Side-chain edits in a minibinder against GltC

The target is the bacterial HTH-type transcriptional regulator GltC.

Target sequence: MIELYVLRQFAAFAEAGTLSEAAEILHLSQPALSRNMKKLEEDLGVTLFERKKNKLELNQNGTYVLDLARTLLEDADALAKKVQEFDRKNRTIRLGICAPAPLWTLTPLISQVYPHLSLQTEMESEELLLKHLIDDSYQLIALHEPPAGAEFFCKKCGTETLMFALPQGHRYAKRKNLTFAEMNGENMLLMPDIGFWAFVMDKMPDSRFLTQSDRFSFNELVQASSLPSFITDLSEKYRVTPPGRIYVPISDTEATVSYYLVCKKEKAKEFDELFRLL

Starting minibinder: LTKQERNEIELVRLLAEQEKAFEEFERIFKEAGLRINNEKVFDALEVYLKANSRVLKLVKESERTPVVMEIIRQAREIHAKVAALLQAAADQ

Co-folded model of the target and the binder:
Amino acid sequence: MIELYVLRQFAAFAEAGTLSEAAEILHLSQPALSRNMKKLEEDLGVTLFERKKNKLELNQNGTYVLDLARTLLEDADALAKKVQEFDRKNRTIRLGICAPAPLWTLTPLISQVYPHLSLQTEMESEELLLKHLIDDSYQLIALHEPPAGAEFFCKKCGTETLMFALPQGHRYAKRKNLTFAEMNGENMLLMPDIGFWAFVMDKMPDSRFLTQSDRFSFNELVQASSLPSFITDLSEKYRVTPPGRIYVPISDTEATVSYYLVCKKEKAKEFDELFRLL
Amino acid sequence: LTKQERNEIELVRLLAEQEKAFEEFERIFKEAGLRINNEKVFDALEVYLKANSRVLKLVKESERTPVVMEIIRQAREIHAKVAALLQAAADQ
């Protein structure tokens, strides 16, 4: 029977070039290494070596086996790591989101139902979210439109309404509502990494948007400046917001969205308790 | 050099760029009479915000050594000066 430690010794011989060098590297006697090389030939049923004067060399079989053995040894070395990664995947819920808010609303529910699982989240376009749900990179995704296709199970998991956050002296501070068009041309602070909400820039093409990658630094600018920004009912509920701003709802239909929690239909029973909390 | 040592050297360079961008923003903003809706002021503020973001992004990729902690302190101090200028403009 071929043994992995013998294959390792064979590979070490092939790399070292002589039995004495390989034996030193392996901390074996040369006779012990030689016996194991002979054992390998017996187990394979072919010769692997030829003797040339004072030197033992690989023959054609030996060279061929060396290539095969390196592949086997690489797989053997990776075995424990691959099993550990598989176990970790089974202990992790990967949630893909189209915007930040579903993370805030779903995290407490997921933690309640699955207190022993890790939660990992990523934000992507809805096209990539669906793709990665199909390929099992995610077990759950949150979309702002219900998915097309019978292979998906989905349930509404919330709504979000976008508002302008205006400084108190702003010309529109007393309005009951505003459109994107009415605010077009106003220069604004915009939080980056807002997912699909990035469409607001397309609705206000004459505006300039100043972004900051760090939320703490962004909130300092919002608090200190006379520049308008955005806020949502959910960000107001789940996040610390700068004081002294006046919130004016956006009346455009695109400013209110519903969120849908989605899994593969075949997995719906696995997530049944979570979906019941929605 | 280790990855951490390279990061620390780069952070020093990026911090200098953030300070330079702040000084240019401050100059332009004051010349504009602290009017935030000036196109050159917005350009300078945008350059500053990008410079500050590069520092903070690399900080997130770095171990929190005493060098990195001092970088964070200085980057936040510069940012506080930007906020103070914006507040002064809002108060007038």

All structures and outcomes described here are computed predictions, and none has been measured in an experiment.

1. The first edit is L86F, in helix 3 of the binder, where the leucine rests against target A224 and S225. In the prediction, the variant looks like a worse binder than the starting design, which remains the baseline. The phenylalanine keeps both contacts and also reaches target L221, but neighbouring binder Q87 loses its backbone hydrogen bond and its packing with A224. The larger ring probably props this end of the helix away from the target.

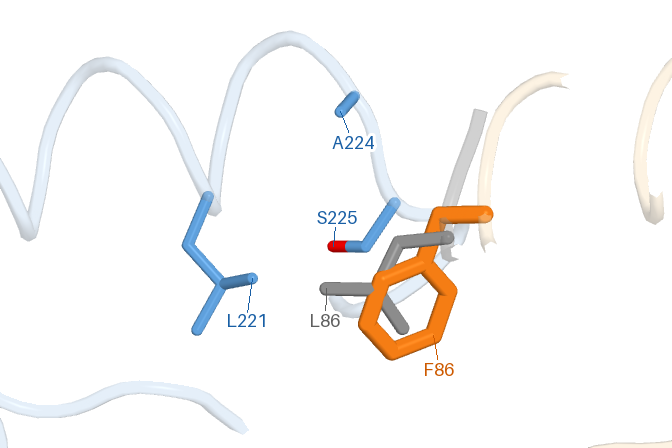
L86F near target L221, A224 and S225, with the old side chain in gray, the new one in orange and target residues in blue. Each close-up shows one of several predicted models, with close polar atoms joined by dashes; the text counts only contacts that most of the models share.

2. This step combines L56R and L86E. Binder L56, in helix 2, touches target D214, while L86 lies against A224 and S225. Applied to the baseline, the pair is predicted to disfavor binding strongly, and it is dropped. R56 forms a salt bridge with D214 and E86 keeps the leucine's neighbours, but binder Q87 again lets go of A224. The cost of partly burying a carboxylate at 86 may outweigh the new bridge, although the effects of the two edits cannot be separated.

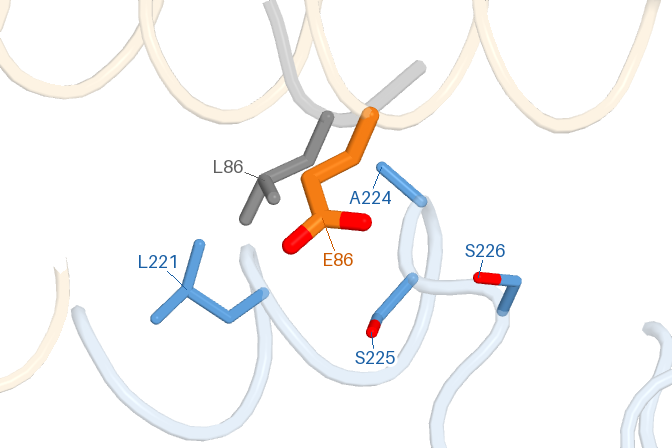
L86E with target L221, A224, S225 and S226.

3. D43H replaces a helix 2 aspartate that forms a salt bridge with target R208. Modelled against the target, the variant shows a loss in affinity, so D43 stays. The histidine finds no lasting contact with the target. Being mostly uncharged, it is presumably a poor substitute for a carboxylate opposite an arginine.

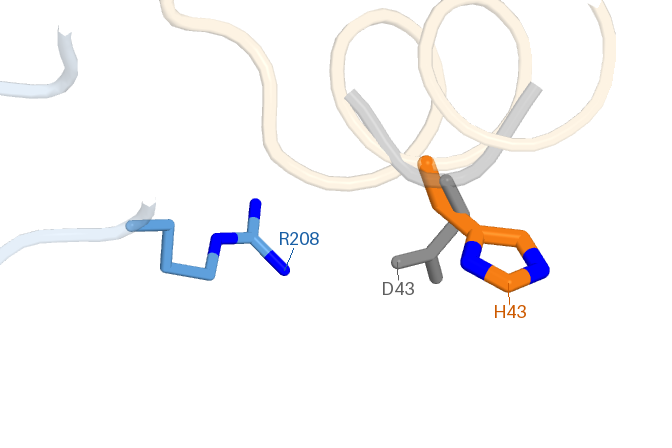
D43H with target R208.

4. S53Y and L86N come together. Binder S53, in helix 2, hydrogen-bonds to target Q212, and L86 sits against A224 and S225. Think of the pair as a large downgrade to predicted binding; the baseline stands. Y53 leans on target S213 without the bond to Q212, while N86 still touches A224 and S225. Binder N52 and H79 lose their hydrogen bonds to target Q212 and the S217 backbone, respectively, and binder Q87 no longer packs against A224. A bulky ring may disturb the polar network, and asparagine offers less nonpolar surface than leucine, so either edit could contribute.

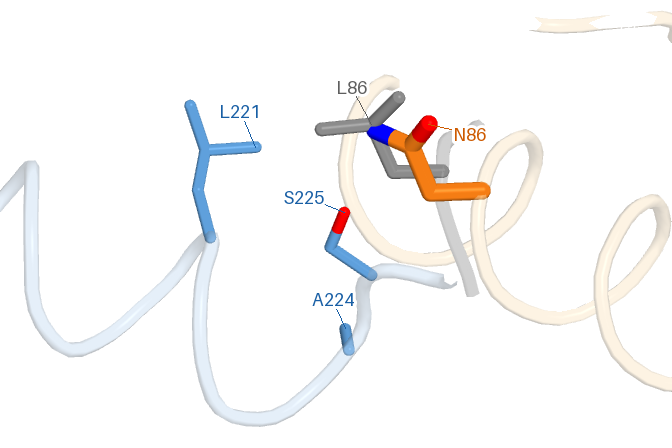
L86N with target L221, A224 and S225.

5. This step pairs F42N with S53Y. Binder F42, in helix 2, spreads across target N187, R208, L210 and L227, and S53 bonds to Q212. The modelled variant looks like a much worse binder than the baseline and is set aside. N42 reaches only R208, Y53 again trades its hydrogen bond for contact with S213, and binder L49 parts from target L221. Tyrosine is common to this step and the previous one, which makes it suspect, but the lost packing at 42 is also a plausible cause.

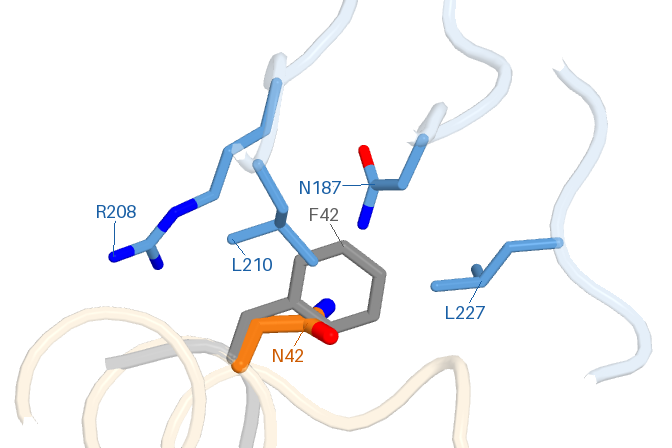
F42N with target N187, R208, L210 and L227.

6. L86Y changes only the leucine that meets target A224 and S225. Applied to the baseline, it is expected to disfavor binding strongly, and L86 is retained. Like phenylalanine, tyrosine adds contact with target L221 while binder Q87 loses its hold on A224. Here binder loop residue I36 also separates from target L227. Both aromatic variants suggest a site with little spare room, and the hydroxyl may add the cost of burying a polar group.

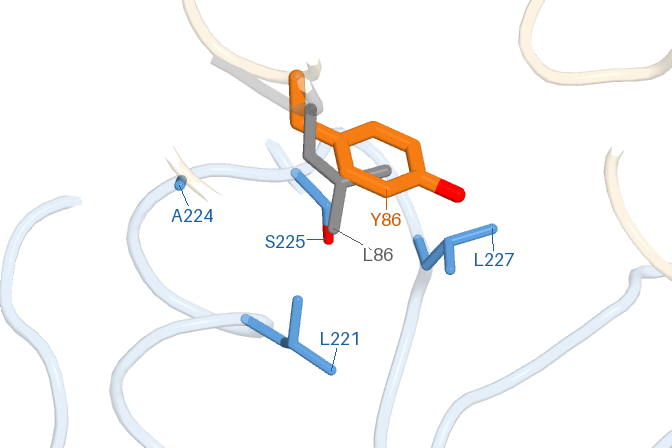
L86Y with target L221, A224, S225 and L227.

7. D43K reverses the charge of the binder aspartate that pairs with target R208. The computed result is a loss in affinity, and the baseline is unchanged. The lysine only grazes R208, and a new hydrogen bond from binder N37 to target N187 does not appear to compensate. Histidine and lysine both forfeit the salt bridge and both fare worse, which points to negative charge as the useful property at 43.

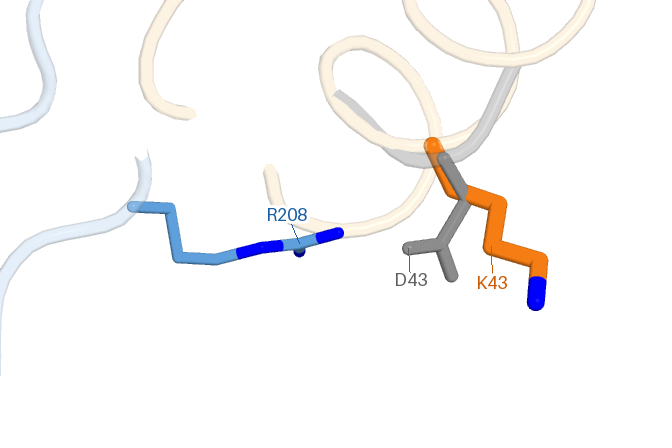
D43K with target R208.

8. E46L alters a helix 2 glutamate that forms a salt bridge with target R208 and lies against L210. Think of this edit as a predicted downgrade to binding; E46 stays. Leucine preserves the L210 contact but cannot pair with the arginine, and farther away binder Q87 loses its packing against A224. Glutamate seems to do two jobs here, supplying nonpolar contact along its stem and charge at its tip.

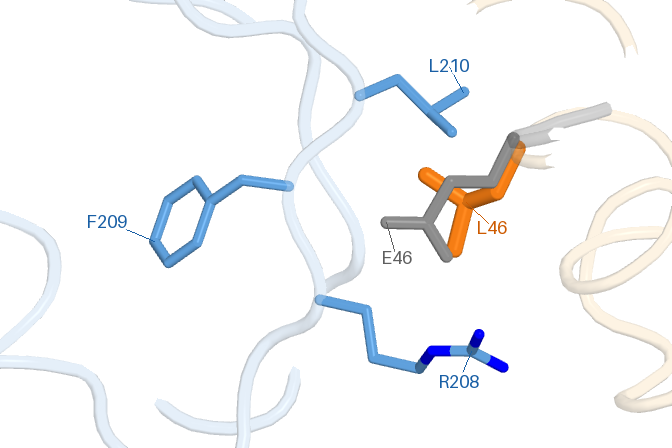
E46L with target R208, F209 and L210.

9. S53D replaces the binder serine that hydrogen-bonds to target Q212. In the prediction, this variant looks like a better binder than the baseline, and it becomes the new baseline. The aspartate rests against Q212 and hydrogen-bonds to both the backbone and the side chain of target S213. A short carboxylate probably suits this loop because it can accept bonds from adjacent donors without the bulk of tyrosine.

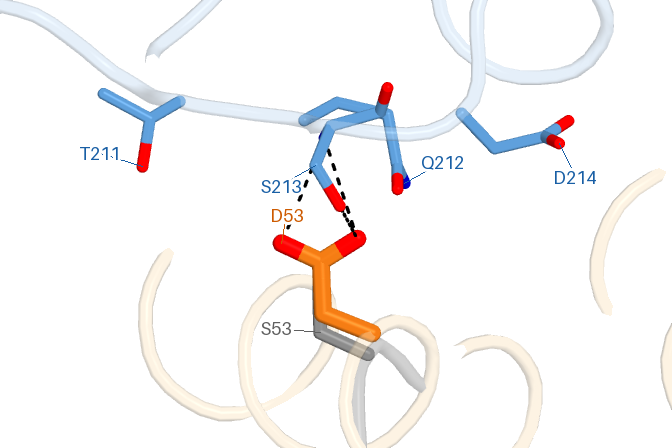
S53D with target T211, Q212, S213 and D214.

10. H79N falls in helix 3, where the histidine hydrogen-bonds to the backbone of target S217 and nestles among S217, E220 and L221. Applied to the baseline, which now carries D53, the edit strongly disfavors modelled binding and is not kept. Asparagine makes a hydrogen bond to S217 but loses the backbone bond and the packing. A salt bridge from binder E39 to target R208 also disappears, as does the packing of binder Q87 against A224. The imidazole ring apparently supplies a combination of shape and polarity that the smaller amide cannot match.

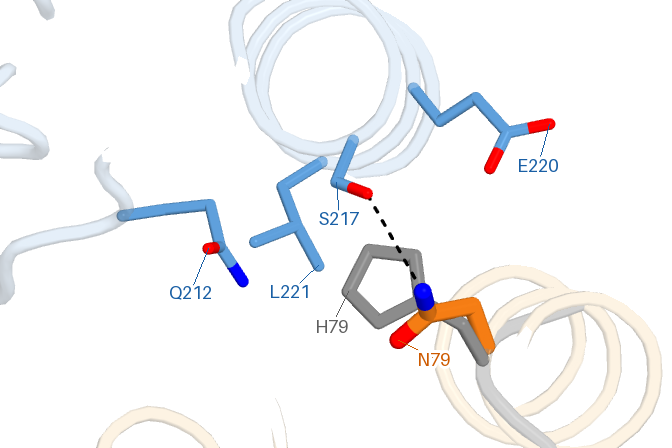
H79N with target Q212, S217, E220 and L221.

11. This step makes I36V and Q87E. Binder I36, in a loop, touches target L227, and Q87, in helix 3, lies against target A224 and shares a backbone-to-backbone hydrogen bond with it. The variant shows a loss in computed affinity, so neither edit is carried forward. Both new residues keep these contacts, and the only one lost is the bridge from binder E39 to target R208. The local contacts do not explain the result.

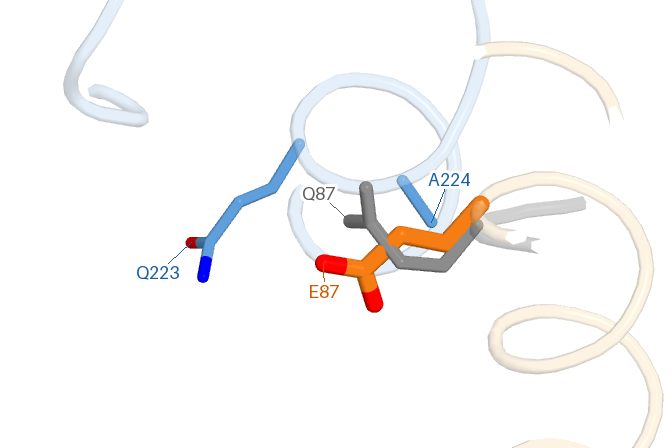
Q87E with target Q223 and A224.

12. L56F changes the helix 2 leucine that touches target D214. Think of it as an expected upgrade to binding; F56 joins D53 in the baseline. The ring still lies against D214, and the new contacts arise nearby. Binder L49 gains a backbone hydrogen bond to target Q212, binder N52 bonds to target S217, and D53 settles against S213. The broader side chain may seat helix 2 in a way that tightens the surrounding polar network.

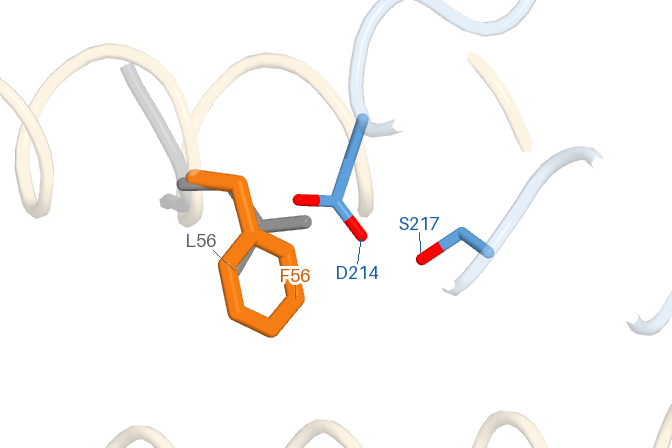
L56F with target D214 and S217.

13. E39G and F42L both fall in helix 2. In the current baseline, binder E39 only brushes target R208, while F42 covers N187, R208, L210 and L227. The modelled variant looks like a better binder than the baseline, and both edits are carried forward. G39 has hardly any contact with R208, L42 keeps only N187 and R208, and binder L45 draws away from L210. A thinner set of contacts does not account for the gain. Relief of crowding or added backbone freedom is possible, but neither edit can be credited alone.

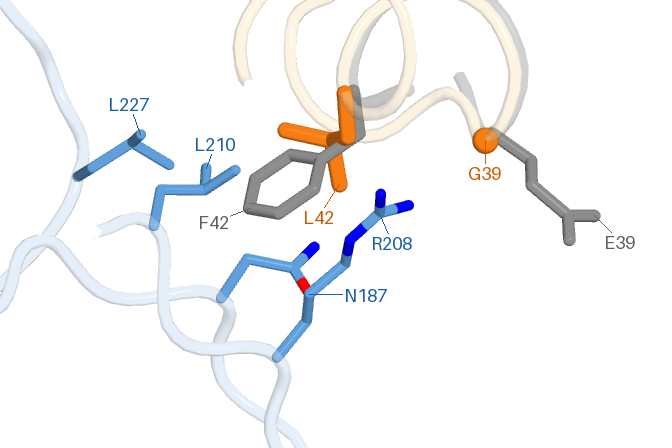
F42L and E39G with target N187, R208, L210 and L227.

14. L45V accompanies L86R. Binder L45, in helix 2, now only skims target L210, and L86 rests against A224 and S225. Applied to the baseline, the pair is predicted to disfavor binding strongly, and it is dropped. V45 stays marginal, while R86 touches target Q223, A224 and S225 and hydrogen-bonds to the backbones of Q223 and A224. Binder H79 moves its hydrogen bond from the backbone of target S217 to the side chain and meets F216. Binder R76 loses its salt bridge with target D214 and its bond to S217. The long arginine may displace helix 3, although the valine could share responsibility.

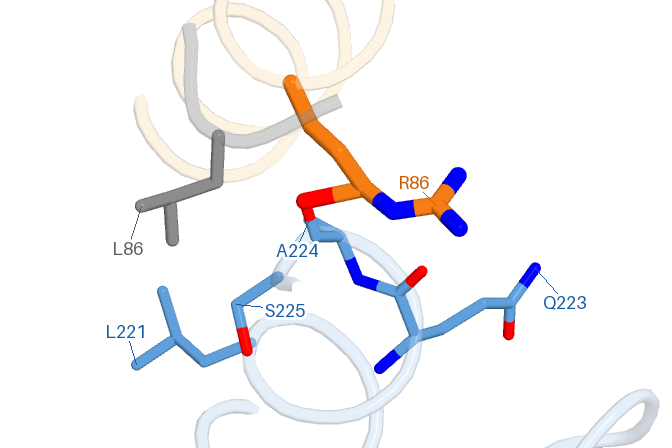
L86R with target L221, Q223, A224 and S225.

The best design overall comes from step 13. It carries E39G, F42L, S53D and L56F, and is predicted to bind far better than the starting design.

Final minibinder: LTKQERNEIELVRLLAEQEKAFEEFERIFKEAGLRINNGKVLDALEVYLKANDRVFKLVKESERTPVVMEIIRQAREIHAKVAALLQAAADQ

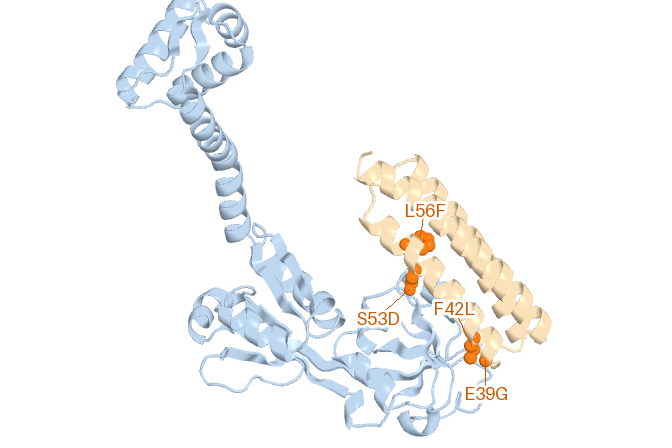
The final complex, with the target in pale blue, the binder in pale orange and the side chains that differ from the start as orange spheres.

Along helix 2, the predictions favor acidic residues at binder positions 43 and 46, facing target R208. They prefer aspartate at 53, bonded to target S213, and phenylalanine over leucine at 56, against D214. Nearby, binder L49 covers target L210 and L221, and binder N52 bonds to Q212 and S217. Leucine at 42 and glycine at 39 are supported only as a pair.

Along helix 3, the predictions favor histidine at 79, which both bonds and packs near target S217, and leucine at 86, which appears to leave room for the backbone of binder Q87 to meet target A224. Binder R76 links to D214 and S217 in the best design, although it is never edited. The clearest things to avoid are removing either acid at 43 or 46, shrinking 79 to asparagine and placing an aromatic ring at 86. Polar or charged residues at 86, tyrosine at 53, asparagine at 42 and the pairing of I36V with Q87E also look unfavorable, though that evidence comes only from combined edits.